# Mutating a nanobody against a rust fungus hydrophobin

The most distinctive residue at this site is a phenylalanine on a strand near the target's C-terminus, which offers a binder both an aromatic ring and backbone groups for hydrogen bonding. The target is a hydrophobin from Puccinia graminis f. sp. tritici, and the binder is a nanobody. All structures and binding effects here are computed predictions, not bench measurements.

Target sequence: MQLYQSNLLAVMMVLVGITSAKFPCPGEKSYGGCGVEDKNGGRATMIMTPAYSSSRGSFTCAKIKVNNEYSKVAACCVPTAMDKLDPAIGGKRLAMGDYHNMCNFVSDVANPPQ

Starting nanobody: QVQLVETGGGLVQAGGSLRLSCVASGGTFRPAEVGWFRQAPGKERDFVAGINWSGSSTYYQDSVKGRFTISRDNAKNTVYLQMNSLKPEDTAVYYCKASFQSVSNEYTSLVVWGRGTLVTVSS

Here is the predicted structure of the unmutated complex.
């Protein structure tokens, strides 16, 4: 049996995660977002900020910093996940339950080191 | 196409344990972010536990932290939820959700939900 589809999926997904390409957000969760996990006090939160949008609704998280770190997560979210940003951290701090309820994961973000 | 099937639900006494399994068919959890959600009667579906694609980070709703453990076995395309010290308020239908990119729709996020498995905790 040809394993083309399974091997191709693994290779394609690895390449997409490494190169940090643009991503669309079709459907109801239509706002691209970029996030970093923060485990302050042992309680994990996700700090989300809007992705850069390009023409026609594509998004990118390349070179976006949140809470003084390059973003590590790209996701498609409802708009309230990334409204009323806290300027001290450059994003909106979400409890992990809220992040998981409001957003769909797209990919890891590949950014150069600082 | 990817399908998720939850198993392991059932009736258990308070203080007991159950292990839920979420098995993917027609696909793989790599590089998925996988979560368990639950819906109690009359409530909205709510997050319980999650694991990122590397398996190195896990997340828990406060009410289950210390009692529930999420884990992943990529060789079996399976995510587990070990539920210990169960309480009547844990009674719900438990759903598995996976998010990952689809190769067929380049850069499109694919979200899949399971059909759910019922957990009933009696006092």
């Amino acid at each position: 049996m040809q394993l083309y589809q399974s091997n191709l999926l693994a290779v394609m997904m690895v390449l997409v995660g490494i190169t940090s390409a643009k991503f669309p957000c079709p459907g109801e969760k239509s706002y691209g977002g970029c996030g970093v996990e923060d485990k302050n006090g042992g309680r994990a939160t996700m700090i989300m900020t809007p992705a850069y949008s390009s023409s026609r609704g594509s998004f990118t998280c390349a070179k976006i910093k949140v809470n003084n770190e390059y973003s590590k997560v790209a996701a498609c979210c409802v708009p309230t996940a990334m409204d009323k940003l806290d300027p001290a951290i450059g994003g909106k701090r979400l409890a992990m339950g809220d992040y998981h309820n409001m957003c769909n994961f797209v990919s890891d973000v590949a950014n150069p080191p600082q | 196409q990817v399908q998720l099937v939850e198993t392991g639900g059932g009736l258990v006494q308070a203080g007991g344990s159950l292990r839920l399994s979420c098995v993917a068919s027609g696909g793989t959890f790599r590089p998925a972010e996988v979560g368990w959600f639950r819906q109690a009667p009359g409530k909205e579906r709510d997050f319980v536990a999650g694991i990122n694609w590397s398996g190195s980070s896990t997340y828990y709703q406060d009410s289950v932290k210390g009692r529930f453990t999420i884990s992943r076995d990529n060789a079996k395309n399976t995510v587990y939820l070990q539920m210990n010290s169960l309480k009547p308020e844990d009674t719900a239908v438990y759903y598995c959700k996976a998010s990952f990119q689809s190769v067929s729709n380049e850069y499109t996020s694919l979200v899949v939900w399971g059909r759910g498995t019922l957990v009933t905790v009696s006092s």

Numbering runs sequentially along each chain, with no antibody scheme, and every mutation is in the binder. At the start, that phenylalanine, target F105, meets binder E33, W53 and S99, while binder framework residues F37 and F47 lie against helical target H100.

## E106->P

I'd call E106->P a big predicted winner over the starting design. The CDR3 glutamate has no consistent partner, and proline only grazes target V106 and S107. Elsewhere, binder Q101 gains a hydrogen bond to the backbone of target V106, and target H100 trades contact with binder E33 for binder Y59. My inference is that proline stiffens the loop in a useful shape. The mutation is carried forward.

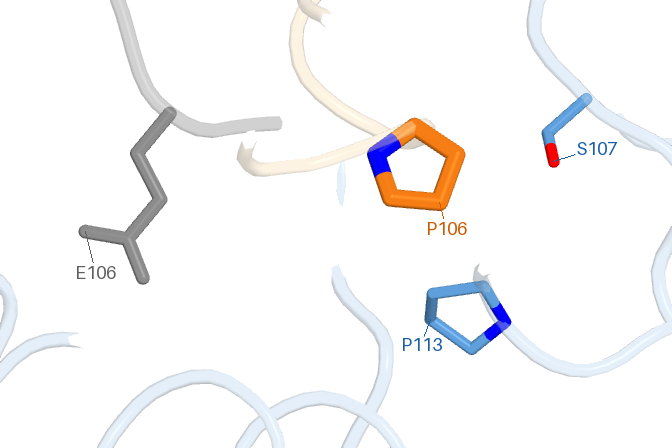
E106->P near target S107 and P113, with the old binder overlaid on the new pose, the old side chain gray, the new one orange and target residues blue. Dashes in these pictures mark polar contacts in a single prediction; the text follows the consensus of the predictions, so the two can differ.

## Y107->M

The predicted outcome for Y107->M, compared with the best design so far, is a loss. This CDR3 tyrosine rests against target A21, F23 and S107 and hydrogen-bonds to the backbone of target D108. Methionine keeps the packing but loses that bond. The pose also shifts, costing binder S99 and Q101 their bonds to the target backbone, so greasy bulk alone seems insufficient.

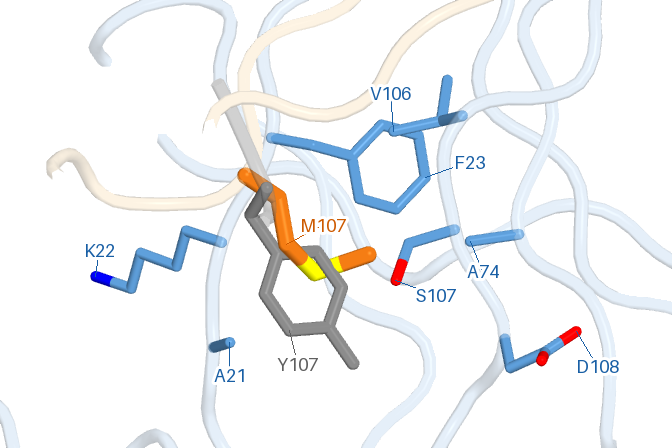
Y107->M among target A21, F23, S107 and D108.

## E33->L

Predicted binding with E33->L is likely far worse than with the best design so far. The CDR1 glutamate leans on target F105, whereas the leucine mutant has no reliable placement on the target. Leucine sounds like a natural partner for a phenyl ring, and the contacts don't explain the result.

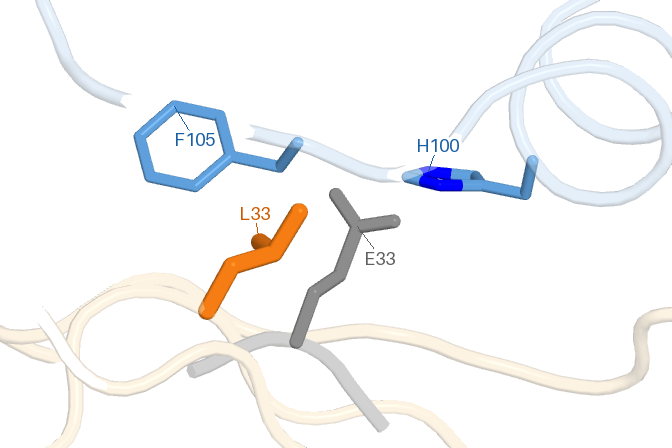
E33->L beside target H100 and F105.

## S109->G

S109->G probably impairs predicted binding severely. The CDR3 serine only brushes target F105 and V106, and glycine still brushes the latter. However, binder S99 loses its bond to the target backbone, and binder Y107 comes away from target F23 and S107. Glycine may loosen the loop that positions both.

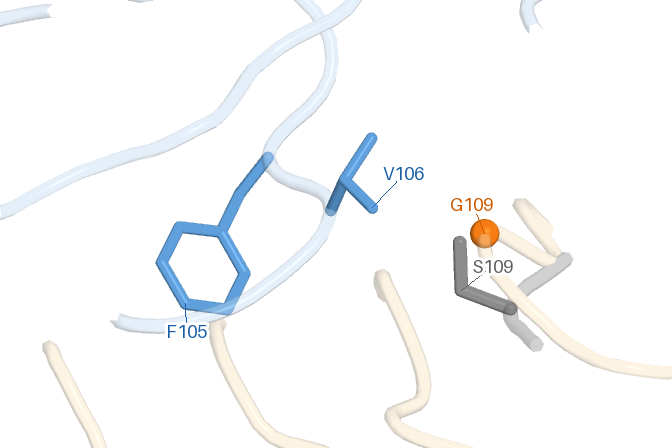
S109->G next to target F105 and V106.

## A32->M

I'd call A32->M a heavy loser for predicted binding. The CDR1 alanine sits against target F105, and with methionine no convincing complex emerges. Perhaps there is room for a methyl group beside the ring and little more.

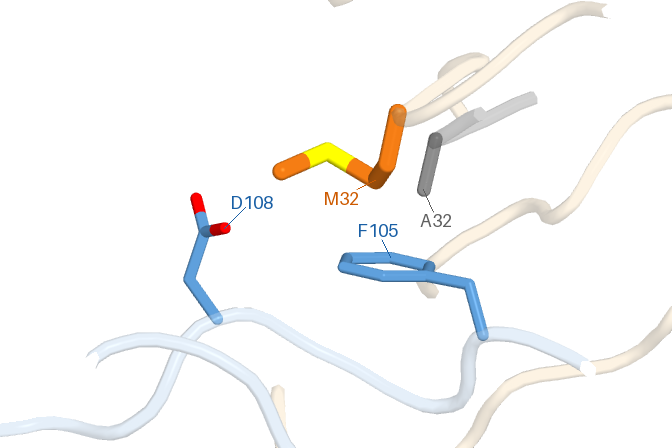
A32->M with target F105 and D108.

## Y107->F

Against the best design so far, the computed outcome for Y107->F is a large loss. Tyrosine contacts target A21, F23 and S107 and bonds to the backbone of target D108, while the phenylalanine mutant cannot be placed with confidence. Only the hydroxyl is removed, which suggests that the hydrogen bond matters.

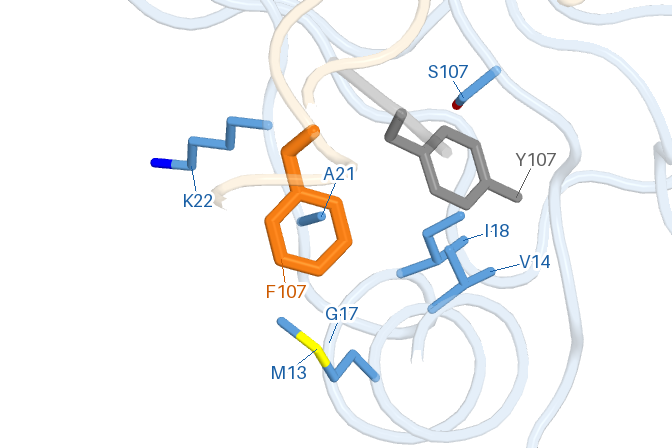
Y107->F with target I18, A21, K22 and S107.

## Y107->G

Modelled binding for Y107->G is likely far below that of the best design so far. Glycine gives up both the ring that lies on target A21 and F23 and the hydroxyl suited to the backbone of target D108. No dependable pose remains, as you might expect from removing an anchor.

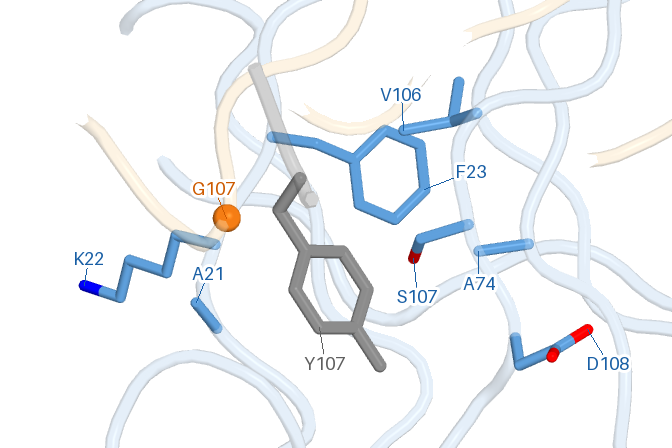
Y107->G facing target A21, F23, S107 and D108.

## S99->G

S99->G probably does major harm to predicted binding. This CDR3 serine both touches target F105 and hydrogen-bonds to its backbone, and the glycine mutant has no trustworthy pose. I read the serine as a small clasp holding the loop to the target strand.

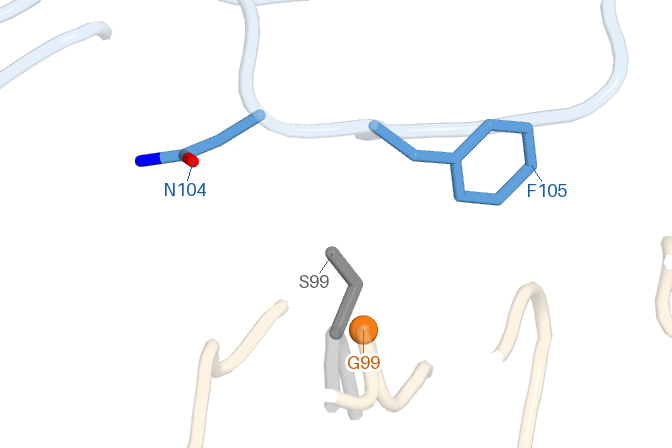
S99->G beside target N104 and F105.

## S99->P

I'd call S99->P a predicted loser by a wide margin. Serine's hold on target F105 gives way to an uncertain placement of the whole binder. Proline has neither a hydroxyl nor a backbone NH to donate a hydrogen bond, and its ring may also distort the loop.

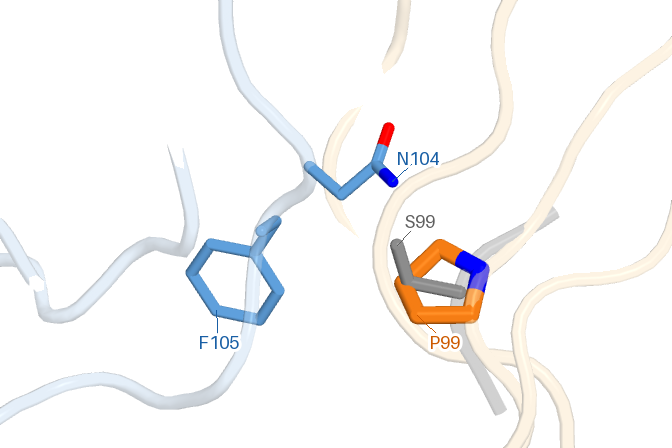
S99->P near target N104 and F105, with the mutant overlaid on the earlier pose.

## Y107->N

The predicted result for Y107->N is a steep loss relative to the best design so far. Where tyrosine spans target A21, F23, S107 and D108, asparagine yields no credible complex. It can form hydrogen bonds, but is presumably too short to reach the same partner or replace the ring's packing.

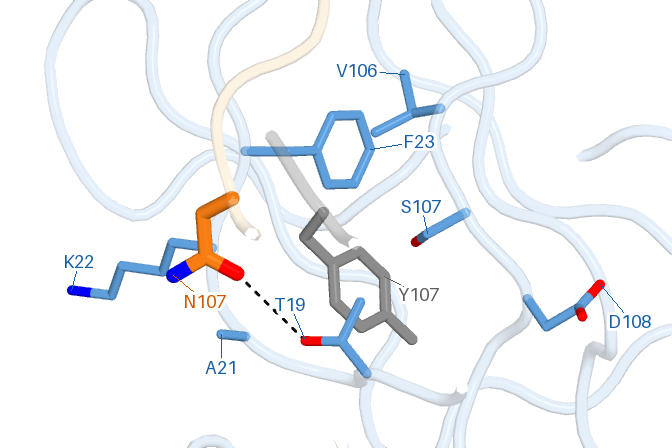
Y107->N amid target A21, F23, S107 and D108.

## K97->D

Expected binding for K97->D is likely much poorer than for the best design so far. This CDR3 lysine sits near target K29, so reversing its charge looks attractive on paper. But it also hydrogen-bonds to target N104 and the backbone of target C103, and the aspartate mutant finds no clear pose. Lysine's reach and donor group plausibly outweigh the repulsion.

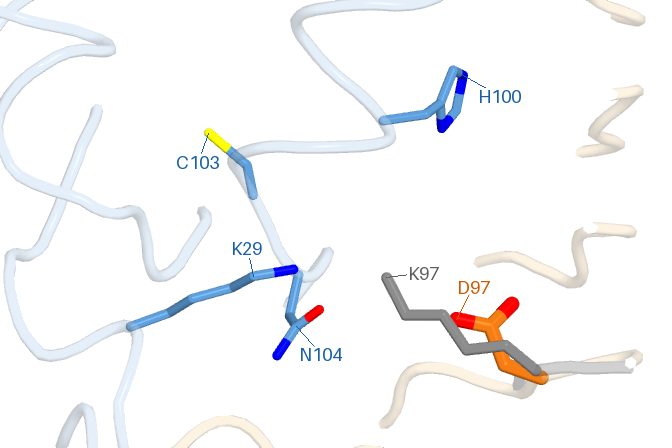
K97->D near target K29, C103 and N104, with the mutant overlaid on the earlier pose.

## Y107->V

Y107->V probably weakens modelled binding a great deal. Tyrosine's contacts with target A21, F23, S107 and D108 shrink to a glancing touch on target P24. The binder shifts, and its Q101 loses the bond to the backbone of target V106. A short, branched side chain apparently cannot bridge this gap.

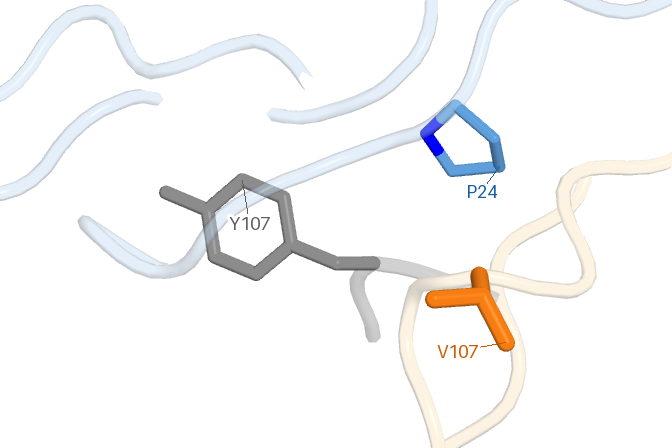
Y107->V by target P24, with the old binder overlaid on the new pose.

## Y59->H

I'd call Y59->H a winner for predicted binding. The CDR2 tyrosine hydrogen-bonds to target E37 and packs against target E37, M96 and H100. Histidine keeps all of that and adds a hydrogen bond to target H100, although binder K97 loses its bond to target C103. With two ring nitrogens, histidine seems well suited to sitting between two polar partners. It joins P106 in the best design so far.

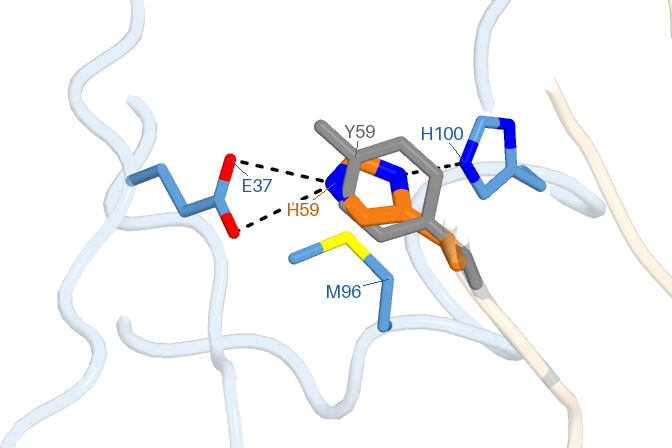
Y59->H among target E37, M96 and H100.

## Y107->F with H59 in place

Compared with the updated best design so far, Y107->F comes out as a predicted loss. This time phenylalanine keeps the packing on target A21, F23 and S107, and only the bond to the backbone of target D108 disappears. That is cleaner evidence that the hydroxyl itself contributes.

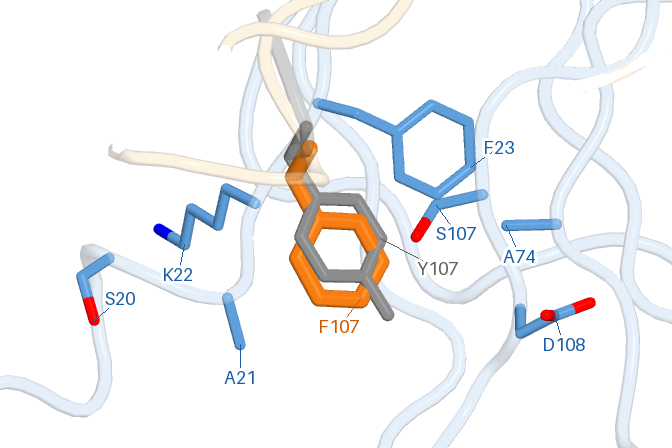
Y107->F alongside target A21, F23, S107 and D108.

## N52->R

Predicted binding with N52->R is likely better than with the best design so far. The CDR2 asparagine makes no lasting target contact, while arginine reaches target F105. Binder S54 also gains a hydrogen bond to target D108, and binder K97 recovers its bond to target C103. Arginine's long chain and flat, cationic tip suit aromatic rings, which may explain the gain. The mutation is kept.

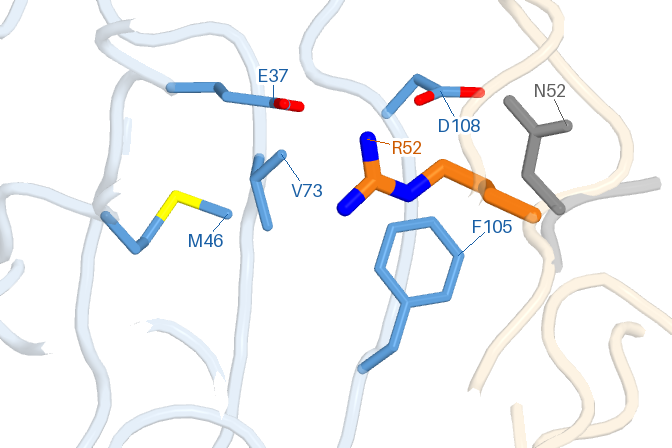
N52->R with target E37, M46, F105 and D108.

## S54->K

S54->K probably makes no real difference to predicted binding. The CDR2 serine's hydrogen bond to target D108 goes, and lysine finds no steady partner despite its complementary charge. That bond therefore looks dispensable. Serine stays.

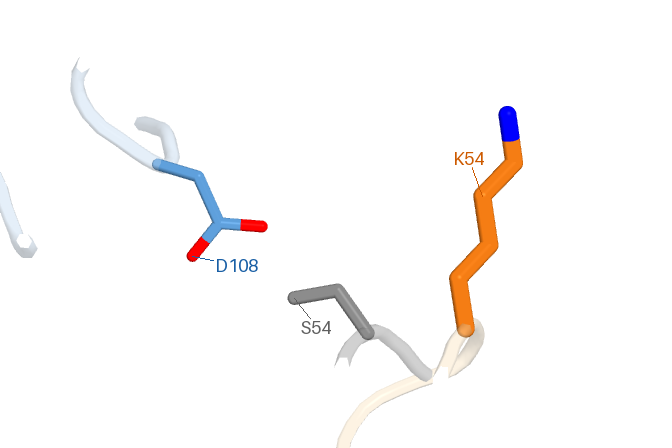
S54->K near target D108.

## S99->G with R52 and H59 in place

I'd call S99->G a big predicted loser in this background too. Glycine only skims target F105 and lacks serine's bond to its backbone. Binder R52 also loses contact with that residue, and binder Y107 loses its bond to target D108. The serine appears to support contacts well beyond its own.

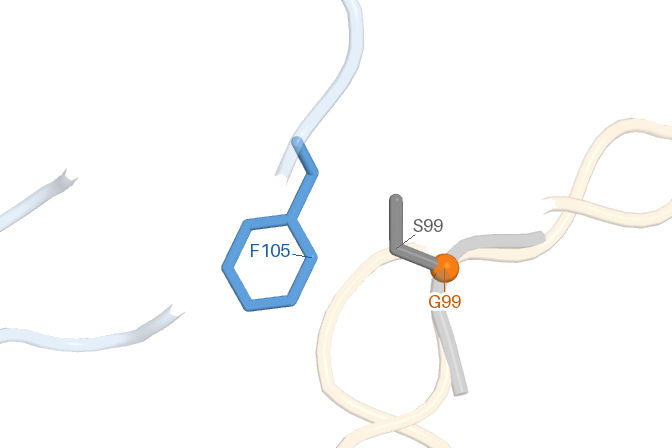
S99->G at target F105, with the old binder overlaid on the new pose.

## E33->V

The computed outcome for E33->V, set against the best design so far, is a wash. Valine lies on target F105 as glutamate does, while the bonds from binder S54 to target D108 and binder K97 to target C103 drop out. The negative charge thus seems unnecessary here. Leucine's earlier result could reflect its shape or the different background, and these mutants can't separate the two. Glutamate stays.

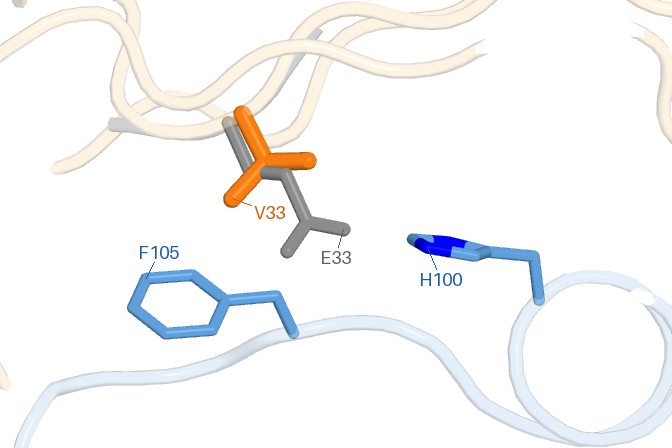
E33->V beside target H100 and F105.

## S57->R

Predicted binding for S57->R is likely level with that of the best design so far. The CDR2 serine hardly reaches target E37, whereas arginine forms a salt bridge with it. The cost of desolvating the charges and ordering a long side chain may cancel the benefit. The mutation is not kept.

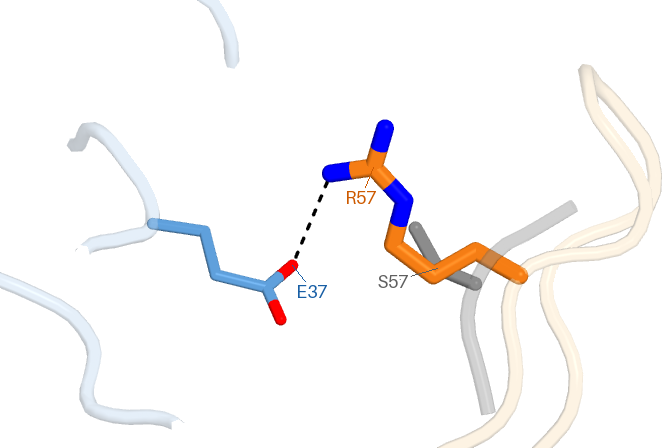
S57->R next to target E37.

## The overall best design

The best design carries E106->P, Y59->H and N52->R. It is predicted to bind far better than the start, with a confidently modelled interface.

Final sequence: QVQLVETGGGLVQAGGSLRLSCVASGGTFRPAEVGWFRQAPGKERDFVAGIRWSGSSTHYQDSVKGRFTISRDNAKNTVYLQMNSLKPEDTAVYYCKASFQSVSNPYTSLVVWGRGTLVTVSS

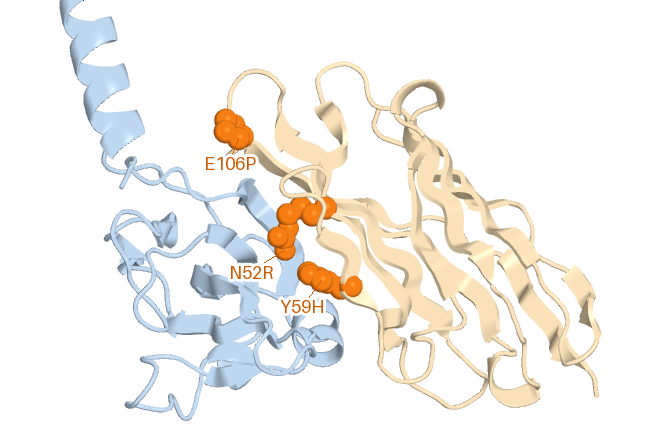
The whole final complex, with the target pale blue, the binder pale orange and the side chains changed from the start as orange spheres.

## What this target wants from a binder

The predictions favor surrounding target F105 and holding its strand through backbone hydrogen bonds. On the binder, that means a small residue at 32, glutamate or valine at 33, arginine at 52 and serine at 99. Binder position 107 wants tyrosine, with its ring on target A21 and F23 and its hydroxyl available to the backbone of target D108. Binder P106 and S109 seem to help by shaping CDR3.

Nearby, the predictions favor histidine at binder 59, between target E37 and H100, and lysine at binder 97, facing target N104. Binder F37, D46 and F47 meet the target helix and binder D62 pairs with target R43, though no mutant tests them.

The binder changes to avoid, going by the predictions, are glycine at 99 or 109, proline at 99, methionine at 32, leucine at 33, aspartate at 97 and every tested replacement of Y107. Adding positive charge at 54 or 57 just because a target acid is close brings no predicted gain.